Q: Which surface does this minibinder cover on its target, a ribbon-helix-helix domain-containing protein from Bartonella?

The target: MHENNPIDWKKAVPRKISVRIGGHTTSVSLEQPFLDILKAIARKKGQSLAFIITDFDSKRPQKASLSASLRVYALQYVLTQRL

The starting binder: MSIEELVLKEKERLQKKYPNKTVTVEKIEVVKKSGKEYVYYFFFIKGKKYMRGHNLAYFKNGKLYDPSEFIFDYSEEDVEEEEELMEKQIRRLP

Backbone model:
């Protein structure tokens, strides 16, 4: 990794995404790099991004934030597939 | 209830939620498989495109099962990709 590749500060701003699952509305806050990774996972699995998020929400423990869970998932994917 | 009636009801719901914004339905897709009708459609809310999909949702005998909704700030490319992925996902359902 080269030191001449600085962070794109605009991508460090969280995007707020409204999600309604089973009649309940919640918000997901994701920075663009995590969203890009989730889109890549969706493409590889042949699943919609909507399904990925819904599936994670249905499986996560009550104490775990959906946003945090999705960020951890994206990070784990990159660490196991690219590094 | 028909698919058209469902879409109109959802448009009215979104319009009430965003009373000072314009809500339009852009596209309605129906995929038939194994005696079920899977439905997804897109809304514009004040120039942002949103997708509402009934992932695992289906119509049978005029009744909707397992509805879900996502409201994202999608680009046009995101919409096209999500449509393709949604159709692939539906093909793999039992």
């Amino acid at each position: 990794m080269h030191e001449n590749n600085p962070i794109d500060w605009k991508k460090a701003v969280p995007r707020k995404i409204s999600v309604r699952i089973g009649g309940h509305t919640t918000s997901v806050s994701l920075e663009q790099p995590f969203l890009d990774i989730l889109k890549a996972i969706a493409r590889k699995k042949g699943q919609s991004l909507a399904f990925i998020i819904t599936d994670f929400d249905s499986k996560r423990p009550q104490k775990a934030s959906l946003s945090a869970s999705l960020r951890v998932y994206a990070l784990q994917y990159v660490l196991t597939q690219r590094l | 209830m028909s698919i058209e009636e469902l879409v109109l009801k959802e448009k009215e719901r979104l319009q009430k939620k965003y009373p000072n914004k314009t809500v339009t339905v852009e596209k309605i897709e129906v995929v038939k498989k194994s005696g079920k009708e899977y439905v997804y459609y897109f809304f514009f809310i004040k120039g942002k495109k949103y997708m509402r999909g009934h992932n695992l949702a289906y119509f049978k005998n005029g009744k909707l099962y397992d509805p879900s909704e996502f409201i994202f700030d999608y680009s046009e490319e995101d919409v096209e990709e999500e449509e393709e992925l949604m159709e692939k996902q539906i093909r793999r359902l039992p």

A: It covers an exposed strand, target R15 to R20, and the neighbouring helices and loop, roughly K39 to T54. The binder's sixth strand pairs with the target strand, while its second helix lies against target K39, R43 and G46 to A50. Every structure and binding outcome here is computed, not measured.

Q: In the first trial, how does S68→I/E82→V/R92→Q alter recognition of the target?

A: Predicted recognition improves, and this variant becomes the parent. On the pairing strand, S68 only grazes target R20, whereas I68 rests against target T54. In the second helix, V82 gives up the glutamate's hydrogen bonds to the backbone of target L49 and A50, while Q92 keeps the arginine's bonds to the backbone of target K45 and G46. Binder F70 also gains contact with target L49. Extra nonpolar contact may help, but no swap is isolated.

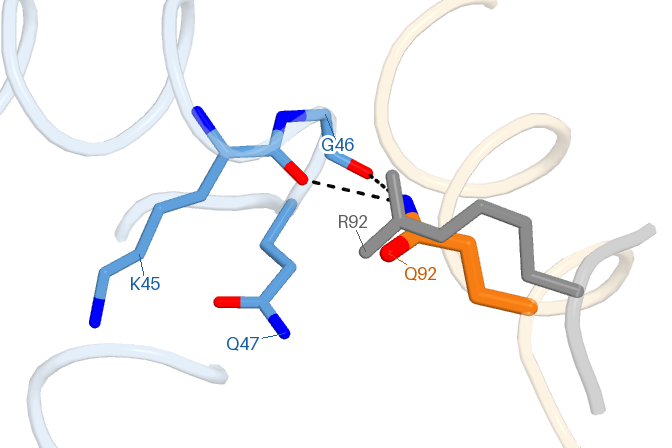
R92→Q beside target K45, G46 and Q47, with the old side chain gray, the new one orange and target residues blue. Throughout, dashed lines are the polar contacts of just the one model drawn; some don't hold up in repeat predictions, and the text doesn't count them.

Q: What consequence does P67→Q/F70→I/V82→E have for binding?

A: Binding is predicted to weaken. Q67 keeps the loop's backbone bond to target G22, and E82 regains one to target L49. On the strand, F70 touches target I17, V19, L49, A50 and I53, but the smaller isoleucine misses L49 and I53, possibly underfilling this hydrophobic patch.

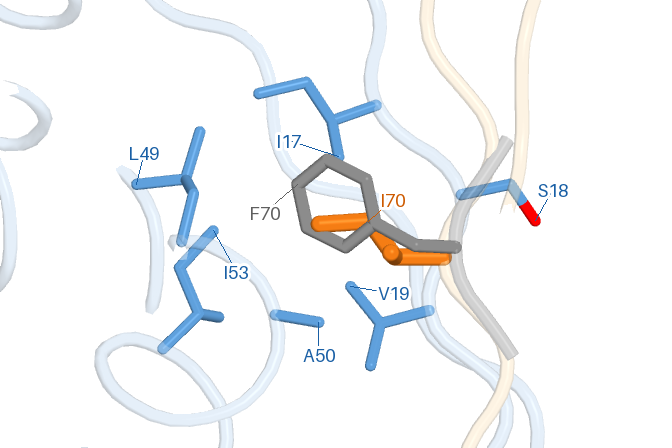
F70→I among target I17, S18, V19, L49, A50 and I53.

Q: Does P67→Q/V82→E alone represent an improvement?

A: No, it is a predicted regression, even with F70 intact. Q67 loses the backbone bond to target G22, and binder D73 loses its hold on target K16. E82 recovers its bonds to target L49 and A50, yet the pair still falls short. Losing proline's rigidity or partly burying a charge could be responsible.

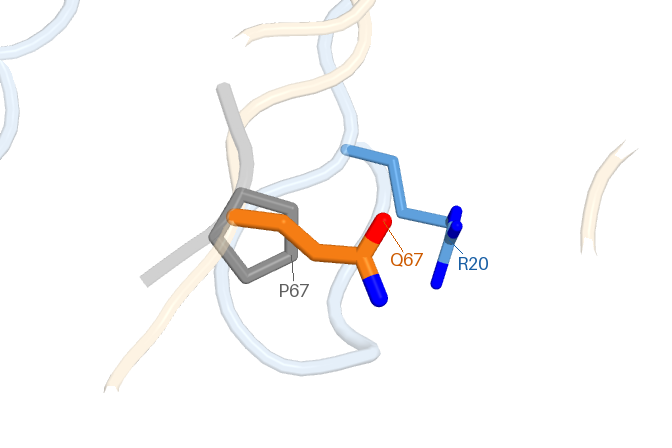
P67→Q near target R20.

Q: Would Y50→Q/P67→Q/V82→E bind any differently from the parent?

A: Yes, more weakly, by prediction. Binder position 50, on the fourth strand, has no consistent target contact as either residue. The bond to target G22 survives here, so its loss cannot explain all the setbacks with P67→Q/V82→E. Binder F70 slips off target L49.

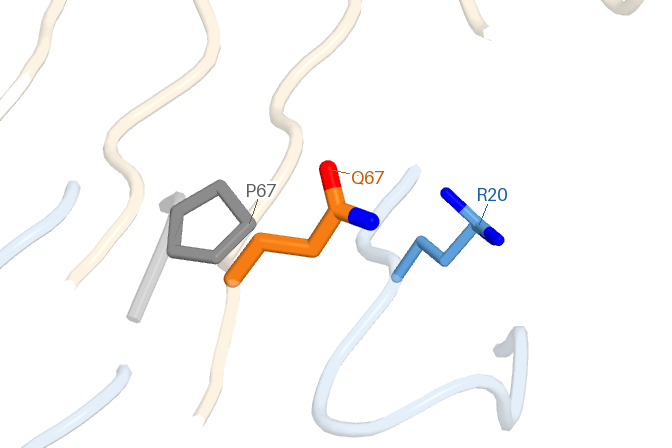
P67→Q alongside target R20.

Q: Would Y74→H/L85→K hurt how the binder sticks?

A: Yes, it is predicted to hurt badly, leaving no reliable placement on the target. In the parent, loop residue Y74 leans on target R15, and helix residue L85 on target R43, G46 and Q47. Lysine would bring positive charge near that R43, a plausible but unisolated cause.

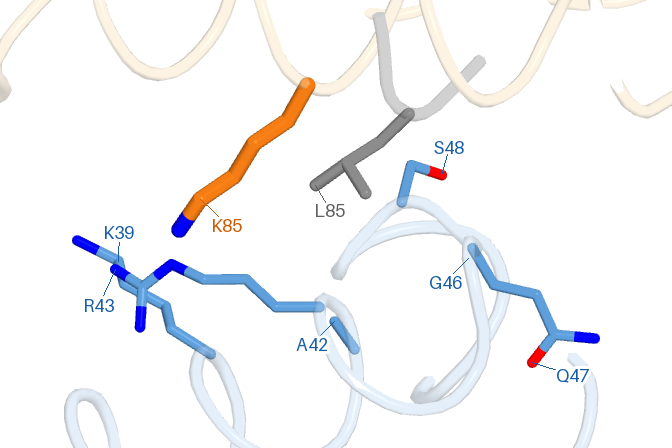
L85→K, overlaid on the parent's pose, with target K39, A42, R43 and G46 to S48.

Q: Tell me whether P67→Q/I71→M/E87→K gains or loses affinity.

A: It loses a great deal of predicted affinity, and its position becomes uncertain. The parent's P67 and I71 bond through their backbones to target G22 and S18, while helix residue E87 makes no lasting contact. Methionine could keep the same backbone bond, so contacts alone do not explain this, though branched isoleucine generally suits a strand better.

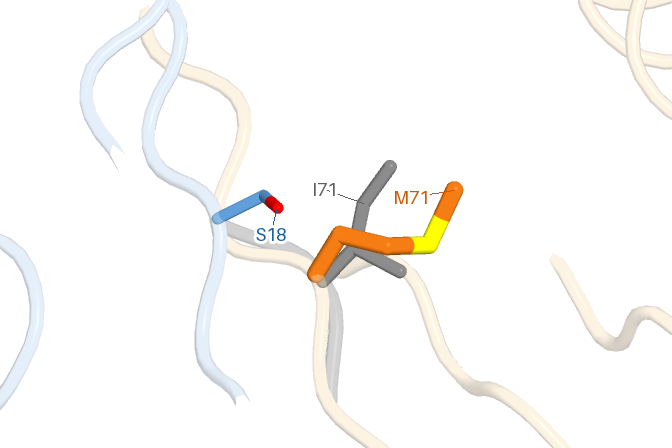
I71→M next to target S18.

Q: How does E69→R/F72→I alter recognition?

A: Predicted recognition worsens sharply, with no dependable binding arrangement. Both sit on the pairing strand: E69 lies against target R20 and bonds to its backbone, and F72 meets target I17 and L49. An arginine facing R20 may be repelled, and isoleucine has less reach than phenylalanine.

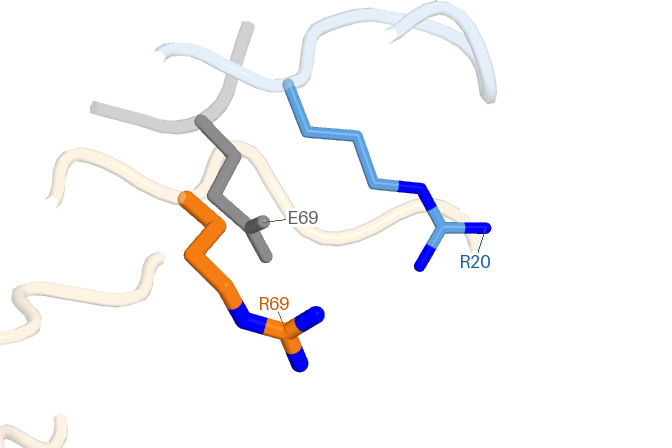
E69→R opposite target R20.

Q: What does P67→Q/L85→N do to binding?

A: Modelled binding becomes far weaker, and no clear complex emerges. P67→Q also appears in milder setbacks, which casts suspicion on L85→N without proving it. Short, polar asparagine would poorly replace leucine's cover over target R43, G46 and Q47, and is less suited to a helix.

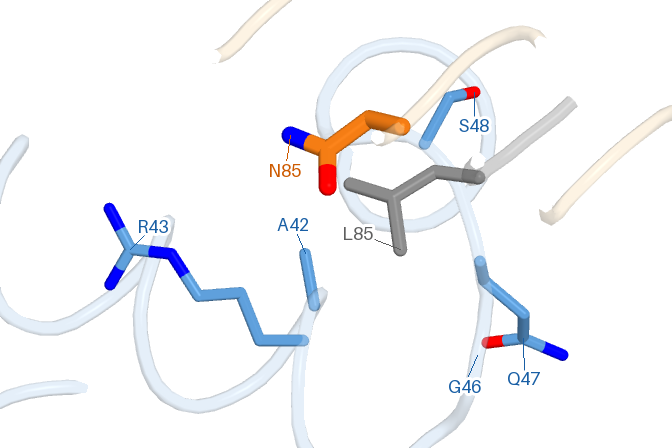
L85→N, overlaid on the parent's pose, with target A42, R43 and G46 to S48.

Q: Is L6→Y/F72→M an improvement?

A: Yes, a large predicted improvement, and it becomes the parent. Position 6, in the binder's first helix, stays clear of the target. Where F72 presses on target I17 and L49, M72 only brushes target R15, K16, I17 and L35. Binder D78 gains a salt bridge to target R15 and a hydrogen bond to target Q32, though binder F70 loses target V19 and I53. Flexible methionine may let the partners settle differently, but the swaps share the credit.

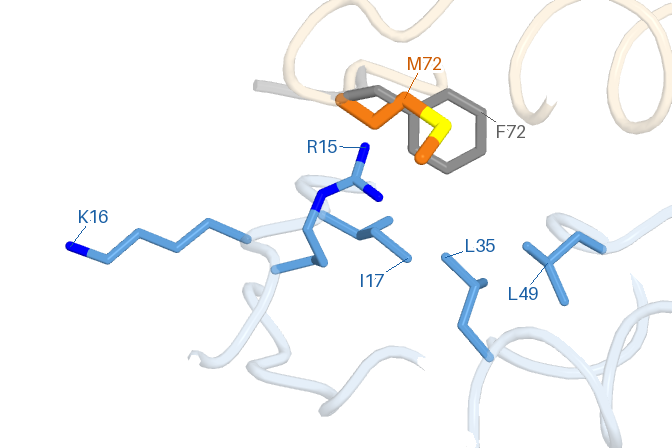
F72→M near target R15, K16, I17, L35 and L49.

Q: Would H54→L/I68→V/E84→Y bind differently from this new parent?

A: Yes, far more weakly in the prediction. On the fourth strand, L54 loses histidine's faint touch on target A50. I68 skims target V19, R20 and A50, whereas V68 meets target I21. In the helix, Y84 lies against target R43 but cannot keep glutamate's salt bridge, and binder E81 loses its bridge to target K39. The lost charge pairing may outweigh the new packing.

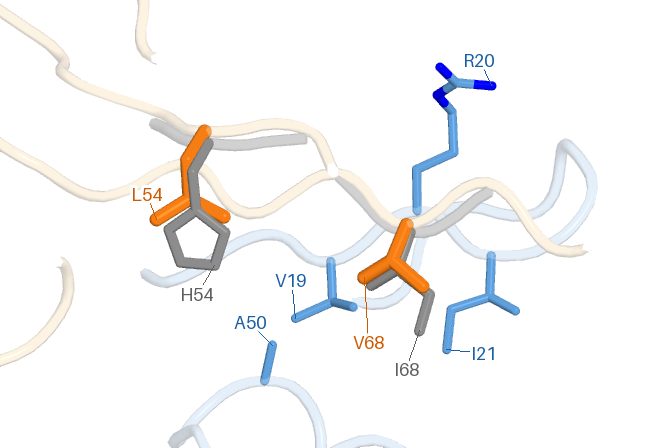
I68→V and H54→L with target V19, R20, I21 and A50.

Q: Would E69→M/L85→Y/Q89→R hurt?

A: Yes, severely by prediction, and the binder cannot be placed with confidence. M69 removes the acid beside target R20. Tyrosine may crowd the spot where L85 now meets target K39, A42 and R43. Farther along the helix, arginine may not reproduce Q89's hydrogen bonds to the side chain and backbone of target S48.

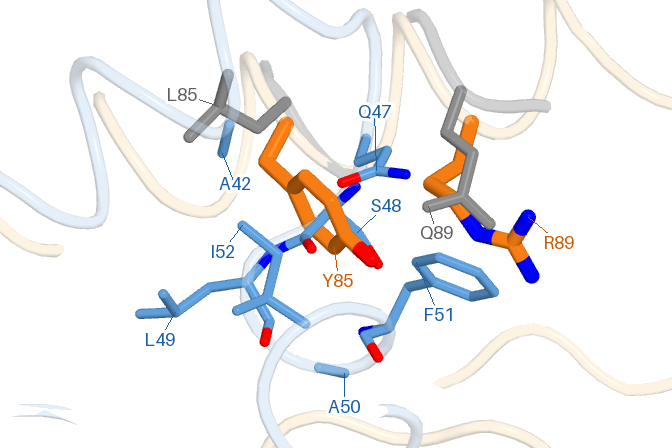
L85→Y and Q89→R, overlaid on the parent's pose, with target A42 and Q47 to I52.

Q: Does E69→Q/E81→R gain or lose affinity?

A: Predicted affinity drops steeply, and the docking is unresolved. Q69 keeps glutamate's shape beside target R20 but loses its charge. Helix residue E81 forms salt bridges with target K39 and R43, so arginine there probably turns attraction into repulsion.

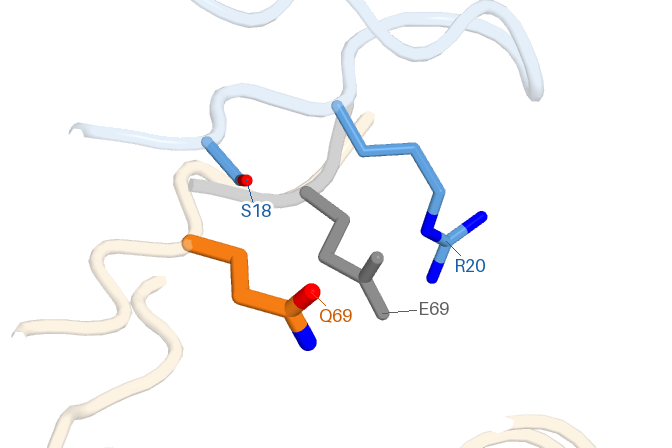
E69→Q beside target S18 and R20.

Q: How does H54→E/I68→N/E84→D change recognition?

A: It is predicted to be much worse, with no trustworthy pose. The first two swaps put polar groups where the parent lightly touches nonpolar target A50 and V19. D84 keeps its charge but may be too short to bridge to target R43.

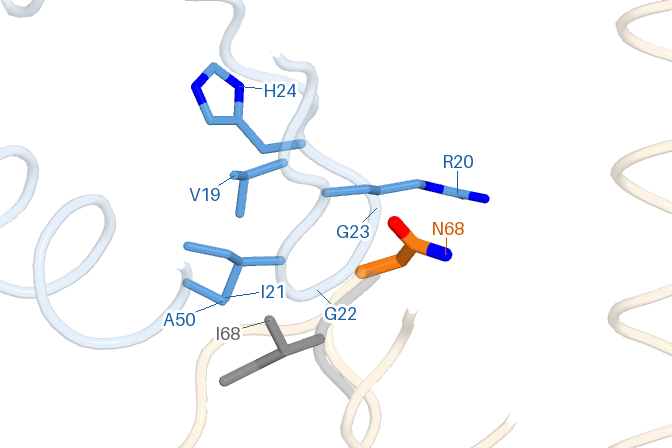
I68→N, overlaid on the parent's pose, with target V19 to H24 and A50.

Q: What consequence does I68→L/D73→F/E84→D have?

A: Computed binding is far weaker, and no convincing interface remains. L68 stays hydrophobic but changes shape, and D84 again shortens the acid facing target R43. At the pairing strand's end, D73 has a backbone hydrogen bond with target R15, and phenylalanine may suit those charged surroundings poorly.

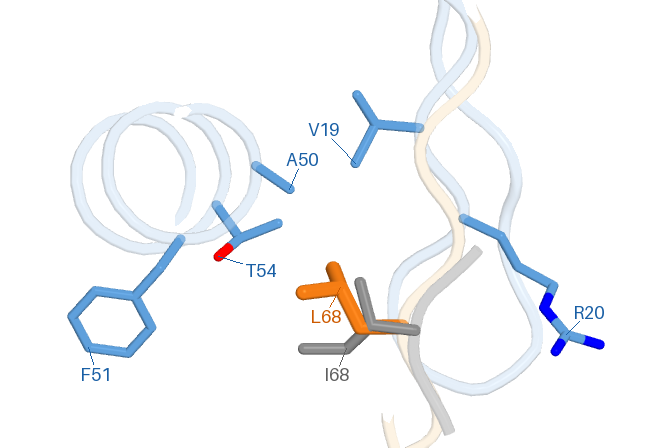
I68→L near target V19, R20, A50, F51 and T54.

Q: Does E69→K/D73→E/L85→K improve on the parent?

A: No, it is a large predicted regression, without a well-defined complex. E73 lengthens the acid near target R15, while the lysines would face target R20, K39 and R43. Repulsion is plausible, although variants with neutral replacements at 69 or 85 also fare badly.

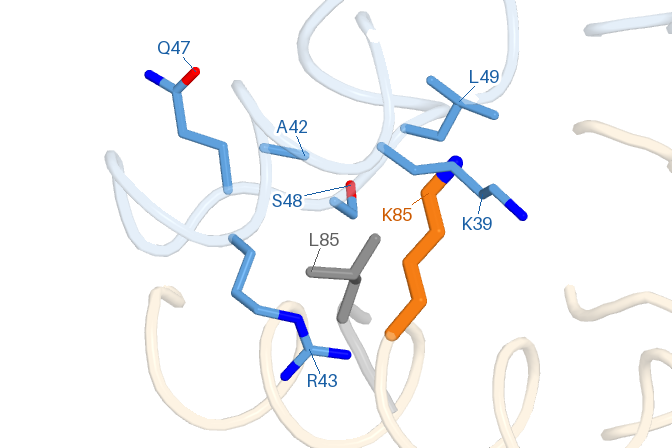
L85→K, overlaid on the parent's pose, with target K39, A42, R43 and Q47 to L49.

Q: Would F70→H/E81→I/M86→Q bind any differently?

A: Yes, it is expected to bind far more weakly, and its placement is doubtful. H70 brings a polar ring to target I17, L49 and A50. I81 cannot form salt bridges with target K39 and R43, and Q86 replaces a helix methionine resting on target S48. Any of these could contribute.

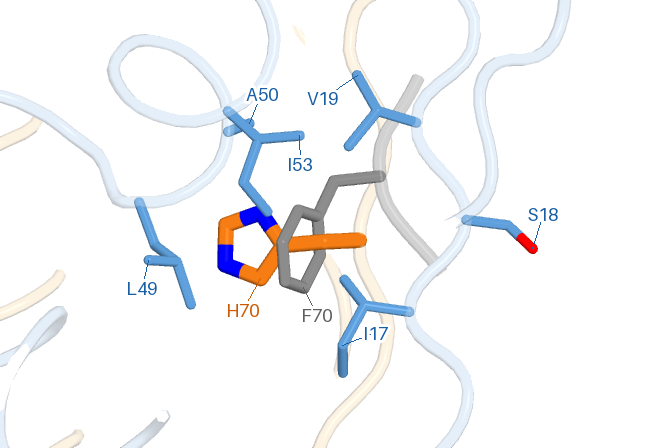
F70→H among target I17, S18, V19, L49, A50 and I53.

Q: Which design comes out best overall?

A: The one carrying L6→Y/S68→I/F72→M/E82→V/R92→Q, which has a confidently modelled interface and is predicted to bind far better than the start.

Its sequence: MSIEEYVLKEKERLQKKYPNKTVTVEKIEVVKKSGKEYVYYFFFIKGKKYMRGHNLAYFKNGKLYDPIEFIMDYSEEDVEEVEELMEKQIRQLP

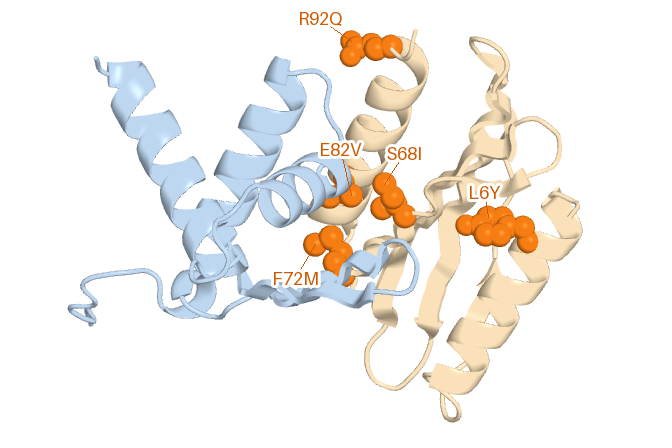
The whole final complex, with the target pale blue, the binder pale orange and side chains that differ from the start as orange spheres.

Q: What does this target want from a binder?

A: The predictions favor a strand that pairs with target S18 and R20 through binder I71 and E69, with a large hydrophobic side chain, F70, over target I17, L49 and A50. They favor acids facing the target's positive charges: binder E69 near R20, D73 near R15, D78 at R15 and K39, E81 at K39 and R43, and E84 at R43. Along the binder's helix, they favor leucine at 85 against target A42, and glutamine at 89 bonding to target S48.

Binder I68, M72, V82, Q92 and Y6 belong to the favored combinations, but their individual worth is unresolved. The predictions argue against positive charge at binder 69, 81 or 85, a smaller or polar residue at 70, and removing or shortening the acids that reach target R43. Because every trial combines swaps, these preferences remain inferences.